Designing a minibinder against a Frankiaceae plasmid activator

A proline in a glycine-rich loop marks one end of the site, which otherwise consists largely of strands. The target is the plasmid replication, integration and excision activator from Frankiaceae.

Target sequence: MKIAMILCDAAQVVEGKLYILGGGWNLIGPSPAPSALGILIEVPWDRANSPFTLRLELHDQDGAPAIQPGPAGPQPVRLEAIMETGRPPGLAEGSPLQIPLAVTVPPLTLTAGTRYRWEATMAGEPENDDWNVSFQTRPATPPLTPRAG

The starting binder, 86 residues long: GYKIKIEPDVEATDVDVDVDIEVVDEVSVTVSPVVVKGGKDYPLFAVSLPVPKGVTVKLTLIYPLNLNDLKVKVEVKLKLENVPNN

Computed backbone of the complex, before any changes:
């Protein structure tokens, strides 16, 4: 299996194609902004109609899971997707399946001046050092003096 | 014509969405779960993917939180692609 990921402002699958808006940044904030992952998954021909599990997790610069406030308390920023798809009509025998996937990231509260890394893993597969995308937040501006009234 | 079966299911630590779509032409599917608590909406990861013509696609989304005591709304949008007459 092969995975390609692009960090972007927004992504959507339309007409079997991955549409990416605002891709290619790796420096953001510190103010919150929308983000998404545009993903292409290559599945071997012989793995069609077999479930596979993609795991996406955001890690901080120490390699620990990024933790966010959530409706049930602090939680990691993680999604697992179990997917199963058949072969599209007209695909030549032995050809890999290419699955476009658009993942909209929920709003995040990120720490300023911090490096982050999205990591993708596939259940039952070894980790792949190419299945990631990194970004960083701008440093906070230190408070200087309050504005006089 | 279309036959569309979408069965969102919410369990303890996951949102389970089975998308069994039997359409004549390709569609695009977007699944957007939202937790509603205390009058506030907490969007979760949303996912968009294709369902090729004549192909069944199954999708289960698993989130790292306990959903048992939470209200979850799941929006599923379908966009039909250029549907030819048969």
């Amino acid at each position: 299996m092969k995975i390609a990921m692009i960090l972007c402002d927004a992504a959507q699958v339309v007409e079997g194609k991955l549409y990416i808006l605002g891709g290619g940044w790796n420096l953001i904030g510190p103010s919150p902004a929308p983000s998404a992952l545009g993903i292409l998954i290559e599945v071997p021909w012989d793995r069609a109609n077999s479930p596979f599990t993609l795991r996406l997790e955001l890690h901080d610069q120490d390699g620990a899971p990024a933790i966010q406030p959530g409706p049930a308390g602090p939680q990691p920023v993680r999604l697992e997707a179990i997917m199963e798809t058949g072969r599209p009509p007209g695909l030549a025998e032995g050809s890999p399946l290419q699955i476009p996937l658009a993942v909209t990231v929920p709003p995040l509260t990120l720490t300023a001046g911090t490096r982050y890394r999205w990591e993708a893993t596939m259940a039952g597969e070894p980790e792949n050092d190419d299945w990631n995308v990194s970004f960083q937040t701008r440093p906070a501006t230190p408070p200087l003096t309050p504005r006089a009234g | 014509g279309y036959k569309i079966k979408i069965e969102p299911d919410v369990e303890a630590t996951d949102v389970d969405v089975d998308v069994d779509i039997e359409v004549v032409d390709e569609v695009s599917v977007t699944v957007s779960p939202v937790v509603v608590k205390g009058g506030k909406d907490y969007p979760l990861f949303a996912v968009s993917l294709p369902v090729p013509k004549g192909v069944t696609v199954k999708l289960t989304l698993i989130y790292p939180l306990n959903l048992n005591d939470l209200k979850v709304k799941v929006e599923v949008k379908l966009k039909l692609e250029n549907v030819p007459n048969n």

All structures and binding outcomes here are predicted, not measured. Each mutant is made from the incumbent, the best design so far. Replaced residues belong to the binder, and the residues they touch belong to the target.

Problem: Leu44 grazes Thr104 and Pro106, Pro64 rests on Pro76 and Arg78, and Glu81 hydrogen-bonds to Glu15's backbone despite their like charges. Is Leu44Val+Pro64Gly+Glu81Phe predicted to bind more poorly than the incumbent?

Solution: Yes, far more poorly. No reliable complex emerges. Glycine may loosen the strand, but its effect is not isolated.

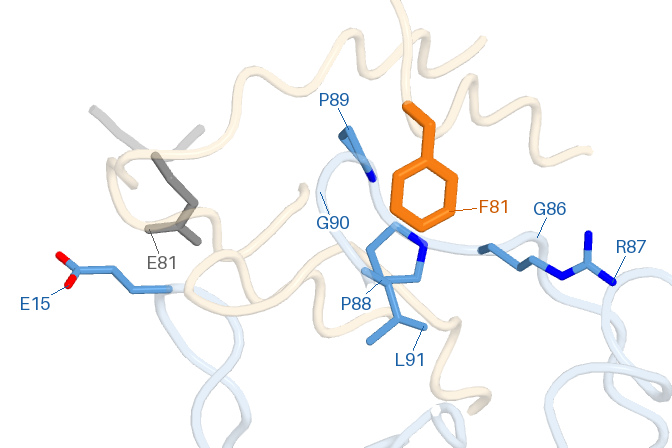
Glu81Phe overlaid on the earlier pose, with the old side chain gray, the new orange, and target residues including Glu15 and Pro88 blue. In every panel, a dashed line is a polar contact in that particular model; the text counts only contacts that most of the models share.

Problem: Pro50, in a strand, lies against Val13 and Pro100. True or false: Leu44Val+Pro50Tyr+Glu81Phe weakens predicted binding?

Solution: True, greatly. Tyr50 meets Glu15 and Gly16 instead, and Phe81 touches Val14 and Glu15. The tyrosine may be too bulky for proline's place.

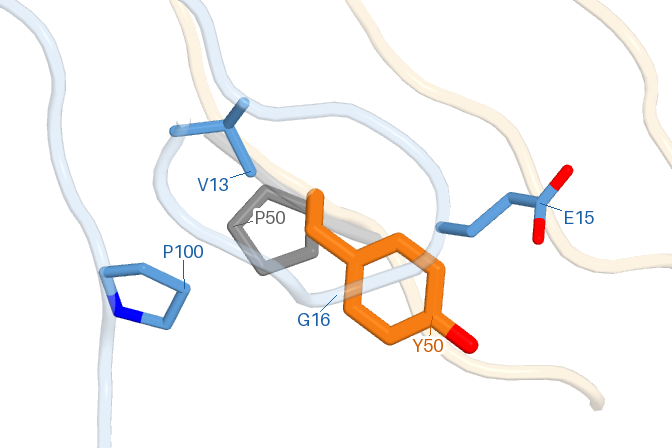
Pro50Tyr with target Val13, Glu15, Gly16 and Pro100.

Problem: Strand residues Leu61 and Tyr63 both contact Leu79, and Leu61 also reaches Ala81. Does Leu61Tyr+Tyr63Trp reduce computed affinity?

Solution: Yes, it falls. Tyr61 loses Ala81 and Trp63 finds no lasting partner, suggesting that larger rings fit this hydrophobic patch poorly.

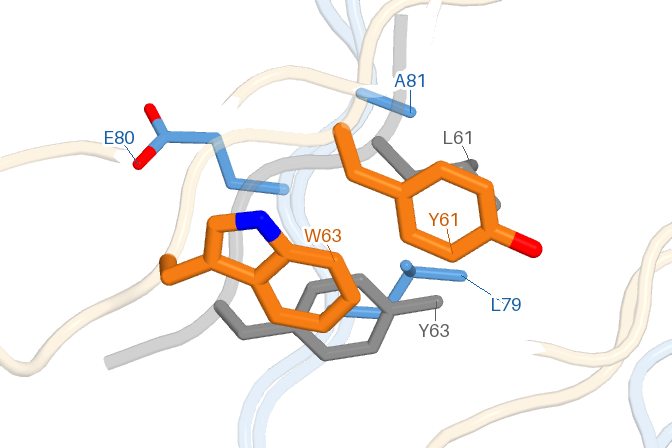
Leu61Tyr+Tyr63Trp with target Leu79, Glu80 and Ala81.

Problem: Loop residue Glu26 hydrogen-bonds to Gly16's backbone, and strand residue Lys37 to Pro71's. Is Glu26Asp+Lys37Asp+Leu61Tyr expected to make the binder stickier?

Solution: No, much less sticky. Both bonds vanish, perhaps because aspartate is too short and, at position 37, cannot donate one. Tyr61 again misses Ala81.

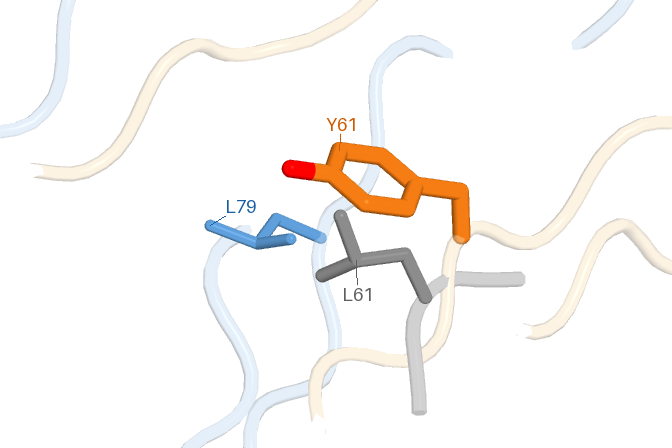
Leu61Tyr with target Leu79, the old binder overlaid on the new pose.

Problem: Val35 touches Pro71, Lys53 skims Pro89, and loop residue Phe45 nestles among Val77, Arg78, Leu79, Val103, Val105, Pro106 and Trp118. Which is predicted to bind more tightly, Val35Asn+Phe45Tyr+Lys53Ala or the incumbent?

Solution: The incumbent, by far. The mutant cannot be placed reliably. Burying a hydroxyl in that greasy pocket is one plausible cost.

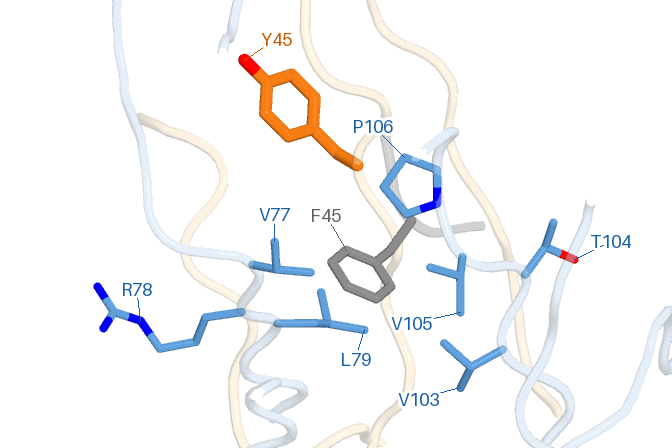
Phe45Tyr overlaid on the earlier pose, among target Val77, Leu79, Val103 and Val105.

Problem: Val55 sits against Gly86, on the same strand as Leu61. Is Phe45Trp+Val55Ile+Leu61Tyr, which also alters the pocket residue, predicted to bind more poorly?

Solution: Yes, far more poorly. Its position on the target is uncertain; the enlarged side chains may crowd the interface.

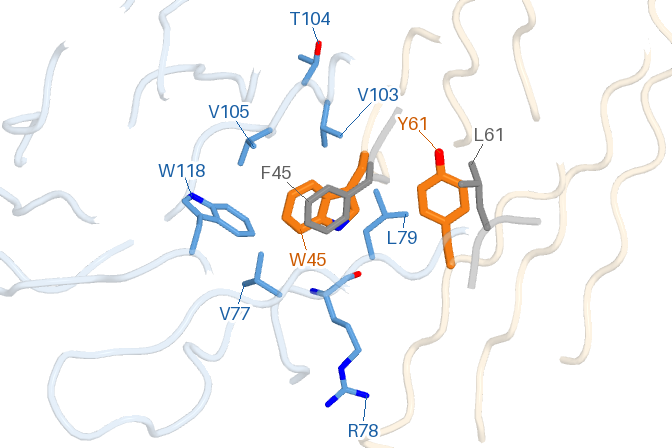
Phe45Trp+Leu61Tyr with target Val77, Leu79, Val103, Val105 and Trp118.

Problem: Lys37 bonds to Pro71, and Glu81 to Glu15. True or false: Lys37Gln+Glu81Phe weakens modelled binding?

Solution: False; it is about the same. Glutamine preserves the Pro71 bond. Phe81 gives up both a hydrogen bond and a charge repulsion, which may offset each other.

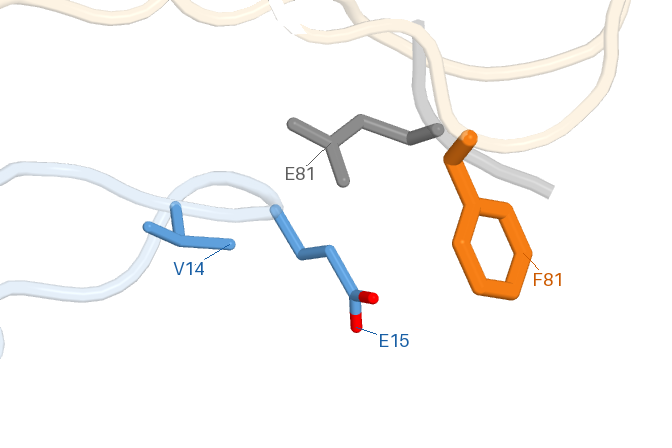
Glu81Phe with target Val14 and Glu15.

Problem: Phe45 fills the pocket, while Ser48 bonds to Val13's backbone and pairs, backbone to backbone, with Ala102. Does Phe45Ile+Ser48Tyr reduce predicted affinity?

Solution: Yes, sharply. No dependable arrangement appears. Isoleucine may underfill the pocket, or tyrosine may overfill serine's space.

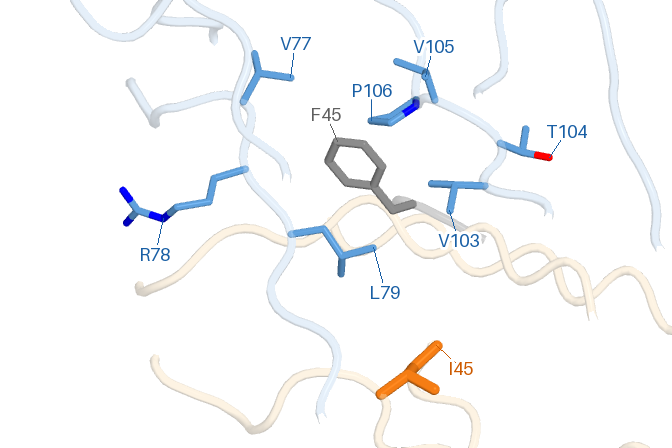
Phe45Ile overlaid on the earlier pose, among target Val77, Leu79, Val103 and Val105.

Problem: Leu49 brushes Val13, Pro100 and Leu101, Pro50 rests on the first two, and Glu81 faces Glu15. Is Leu49Val+Pro50Asp+Glu81Lys expected to be stickier?

Solution: No, roughly unchanged. Asp50 bonds to Gly16's backbone, perhaps making up for proline's lost packing. Val49 remains peripheral, and Lys81 touches Glu15 without forming a salt bridge.

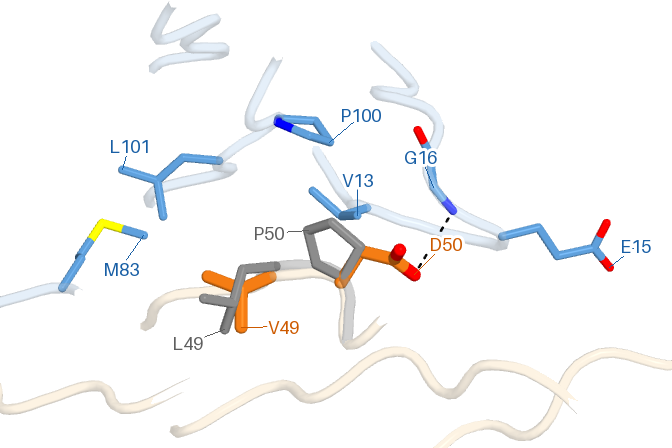
Leu49Val+Pro50Asp with target Val13, Gly16, Met83, Pro100 and Leu101.

Problem: Ser48 bonds to Val13 and Ala102, and Val55 contacts Gly86. Which is modelled as binding more tightly, Ser48Val+Val55Tyr or the incumbent?

Solution: The incumbent, by a wide margin. Val48 keeps the Ala102 pairing but, lacking a hydroxyl, loses the Val13 bond. Tyr55 bonds to Thr85, yet binder Pro52 leaves target Pro88. Either replacement could be responsible.

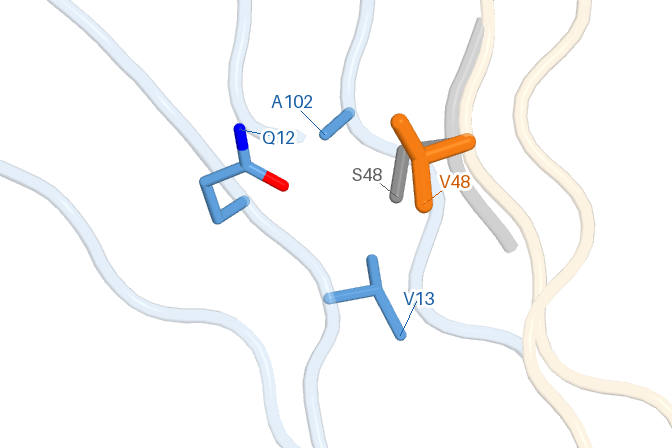
Ser48Val with target Gln12, Val13 and Ala102.

Problem: Glu26 bonds to the backbone at Gly16, Ser28 does so at Val13 and Glu15, and Leu44 grazes Thr104 and Pro106. Is Glu26His+Ser28Asn+Leu44Tyr predicted to bind more poorly?

Solution: Yes, far more poorly. Without a trustworthy complex, disruption of those hydrogen bonds is only a guess.

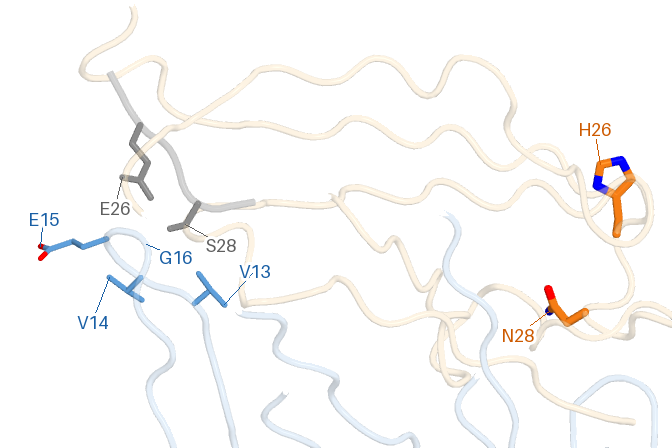
Glu26His+Ser28Asn overlaid on the earlier pose, beside target Val13 through Gly16.

Problem: In the binder's loops, Ala46 pairs with Thr104's backbone and Lys53 skims Pro89. True or false: Ala46Pro+Lys53Glu weakens predicted binding?

Solution: False; it improves greatly, and this mutant becomes the incumbent. Pro46 keeps the pairing and presses against Thr104, while Glu53 stays marginal. Elsewhere, binder Val24, Asp25 and Val27 gain contacts with target Val14 or Glu15, though binder Ile62 loses packing. Proline may stiffen the loop, but neither replacement is tested alone.

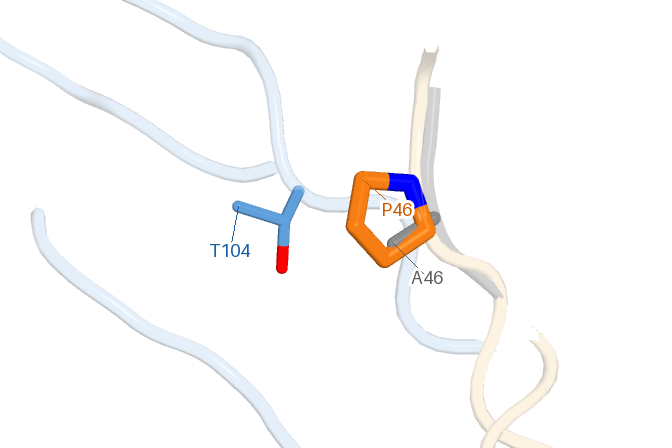
Ala46Pro with target Thr104.

Problem: Pro52 rests on Pro88, Thr56 lightly touches Glu84 through Gly86, and Ile62 pairs with Glu80. Does Pro52Lys+Thr56His+Ile62Leu reduce computed affinity?

Solution: Yes, it decreases. Leu62 adds packing against Glu80, but Lys52 loses Pro88, His56 only grazes Glu84, and binder Lys58 no longer pairs with that residue. This end of the strand may be peeling away.

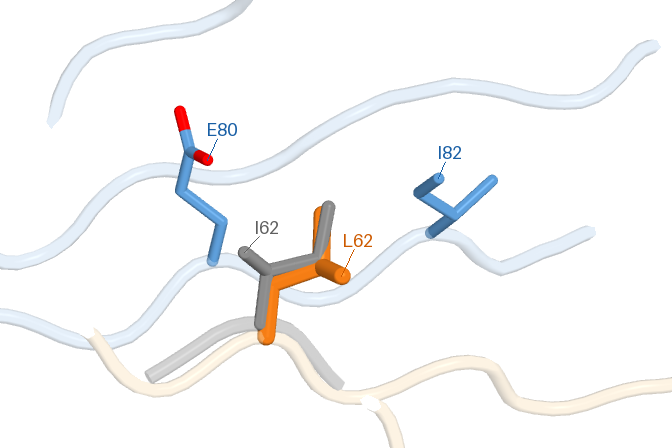
Ile62Leu with target Glu80 and Ile82.

Problem: Lys58 pairs with Glu84, Leu61 covers Leu79 and Ala81, and loop residue Leu67 holds Pro74 and Gln75. Is Lys58Asn+Leu61Tyr+Leu67Ser expected to be stickier?

Solution: No, far less sticky. Asn58 loses the pairing, Tyr61 loses Ala81, and Ser67 makes no stable contact. Poorer hydrophobic packing may unsettle the whole strand.

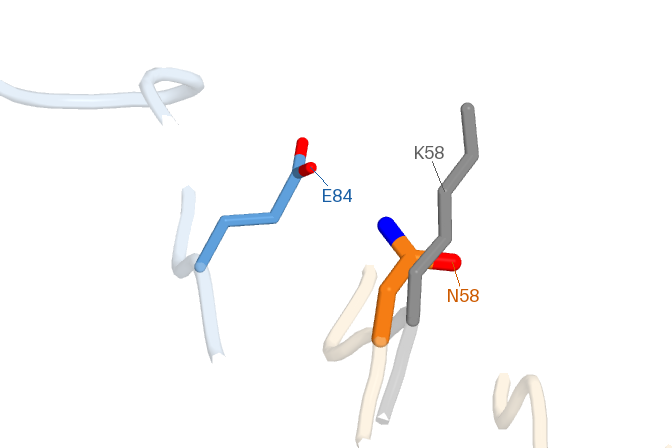
Lys58Asn with target Glu84.

Problem: Asp25 bonds to Glu15's backbone, and loop residue Asn66 brushes Ala72 and Pro74 through Pro76. Which is predicted to bind more tightly, Asp25Leu+Asn66Ile or the incumbent?

Solution: The incumbent, by far. The mutant has no convincing placement. Leucine's side chain cannot hydrogen-bond, which may contribute.

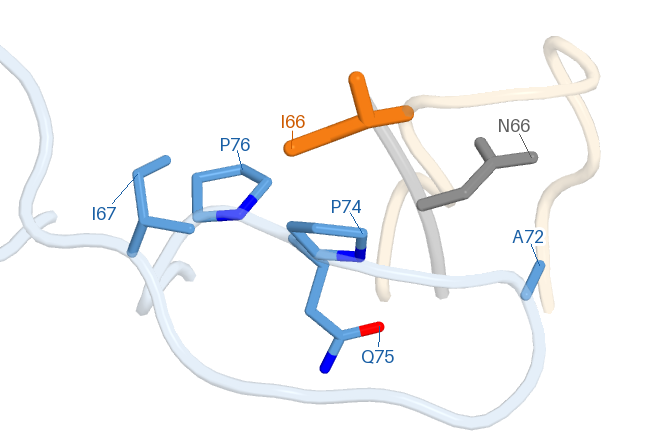
Asn66Ile with target Ile67, Ala72 and Pro74 through Pro76.

Problem: Loop residue Val27 touches Glu15, Lys58 pairs with and leans on Glu84, and Asn85 has no steady partner. Is Val27Thr+Lys58Asn+Asn85Asp predicted to bind more poorly?

Solution: No, more strongly, and it becomes the incumbent. Thr27 bonds to Gly16's backbone, Asn58 keeps the pairing this time, and Asp85 remains unengaged. Adding a hydroxyl while retaining valine's shape plausibly helps, though that effect is not isolated.

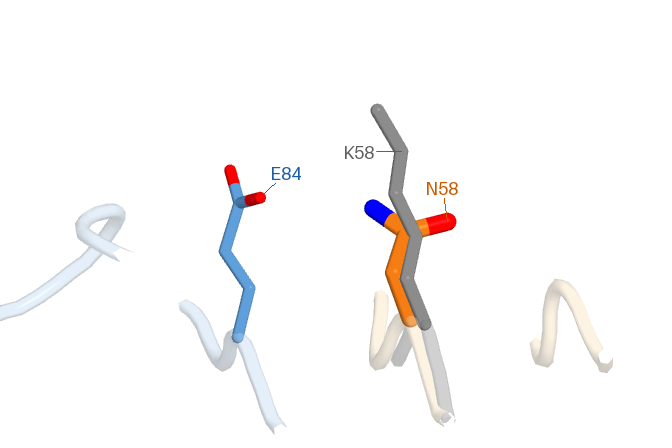
Lys58Asn beside target Glu84.

Problem: Pro46 pairs with and presses on Thr104, and Asn58 pairs with Glu84. True or false: Pro46Ala+Asn58Phe weakens modelled binding?

Solution: False; it is comparable, and the incumbent stays. Both backbone bonds survive. Ala46 loses packing while Phe58 gains some, so either the effects cancel or proline matters little by itself.

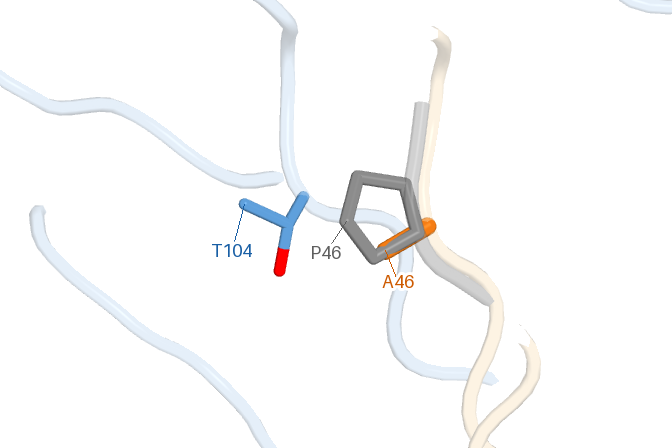
Pro46Ala with target Thr104.

The best design overall carries Val27Thr+Ala46Pro+Lys53Glu+Lys58Asn+Asn85Asp. It is predicted to bind far better than the start, with a confidently modelled interface.

Final sequence: GYKIKIEPDVEATDVDVDVDIEVVDETSVTVSPVVVKGGKDYPLFPVSLPVPEGVTVNLTLIYPLNLNDLKVKVEVKLKLENVPDN

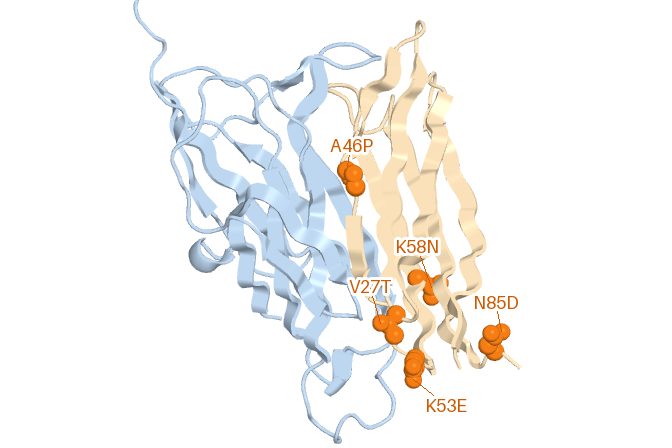
The final complex, with the target pale blue, the binder pale orange, and side chains that differ from the start as orange spheres.

The predictions favor a binder that pairs its backbone with two target strands: binder positions 46 and 48 with Thr104 and Ala102, and positions 56, 58, 60 and 62 with Gly86, Glu84, Ile82 and Glu80. Side chains at 46 and 58 can vary while that pairing holds. The favored hydrophobic center has binder Phe45 in the pocket and Leu61 over target Leu79 and Ala81, with binder Pro52 and Leu67 meeting target prolines on the flanks.

Along the target's backbone from Val13 to Gly16, the predictions favor small polar side chains: binder Asp25, Thr27, Ser28 and Ser48. Position 37 suits a long hydrogen-bond donor, lysine or glutamine, reaching target Pro71, while position 81 is permissive. Since replacements always come in groups, the cautions are inferences: avoid exchanging binder Phe45, putting tyrosine at 50 or 61, and trading the small hydrogen-bonding residues for greasy or bulky ones.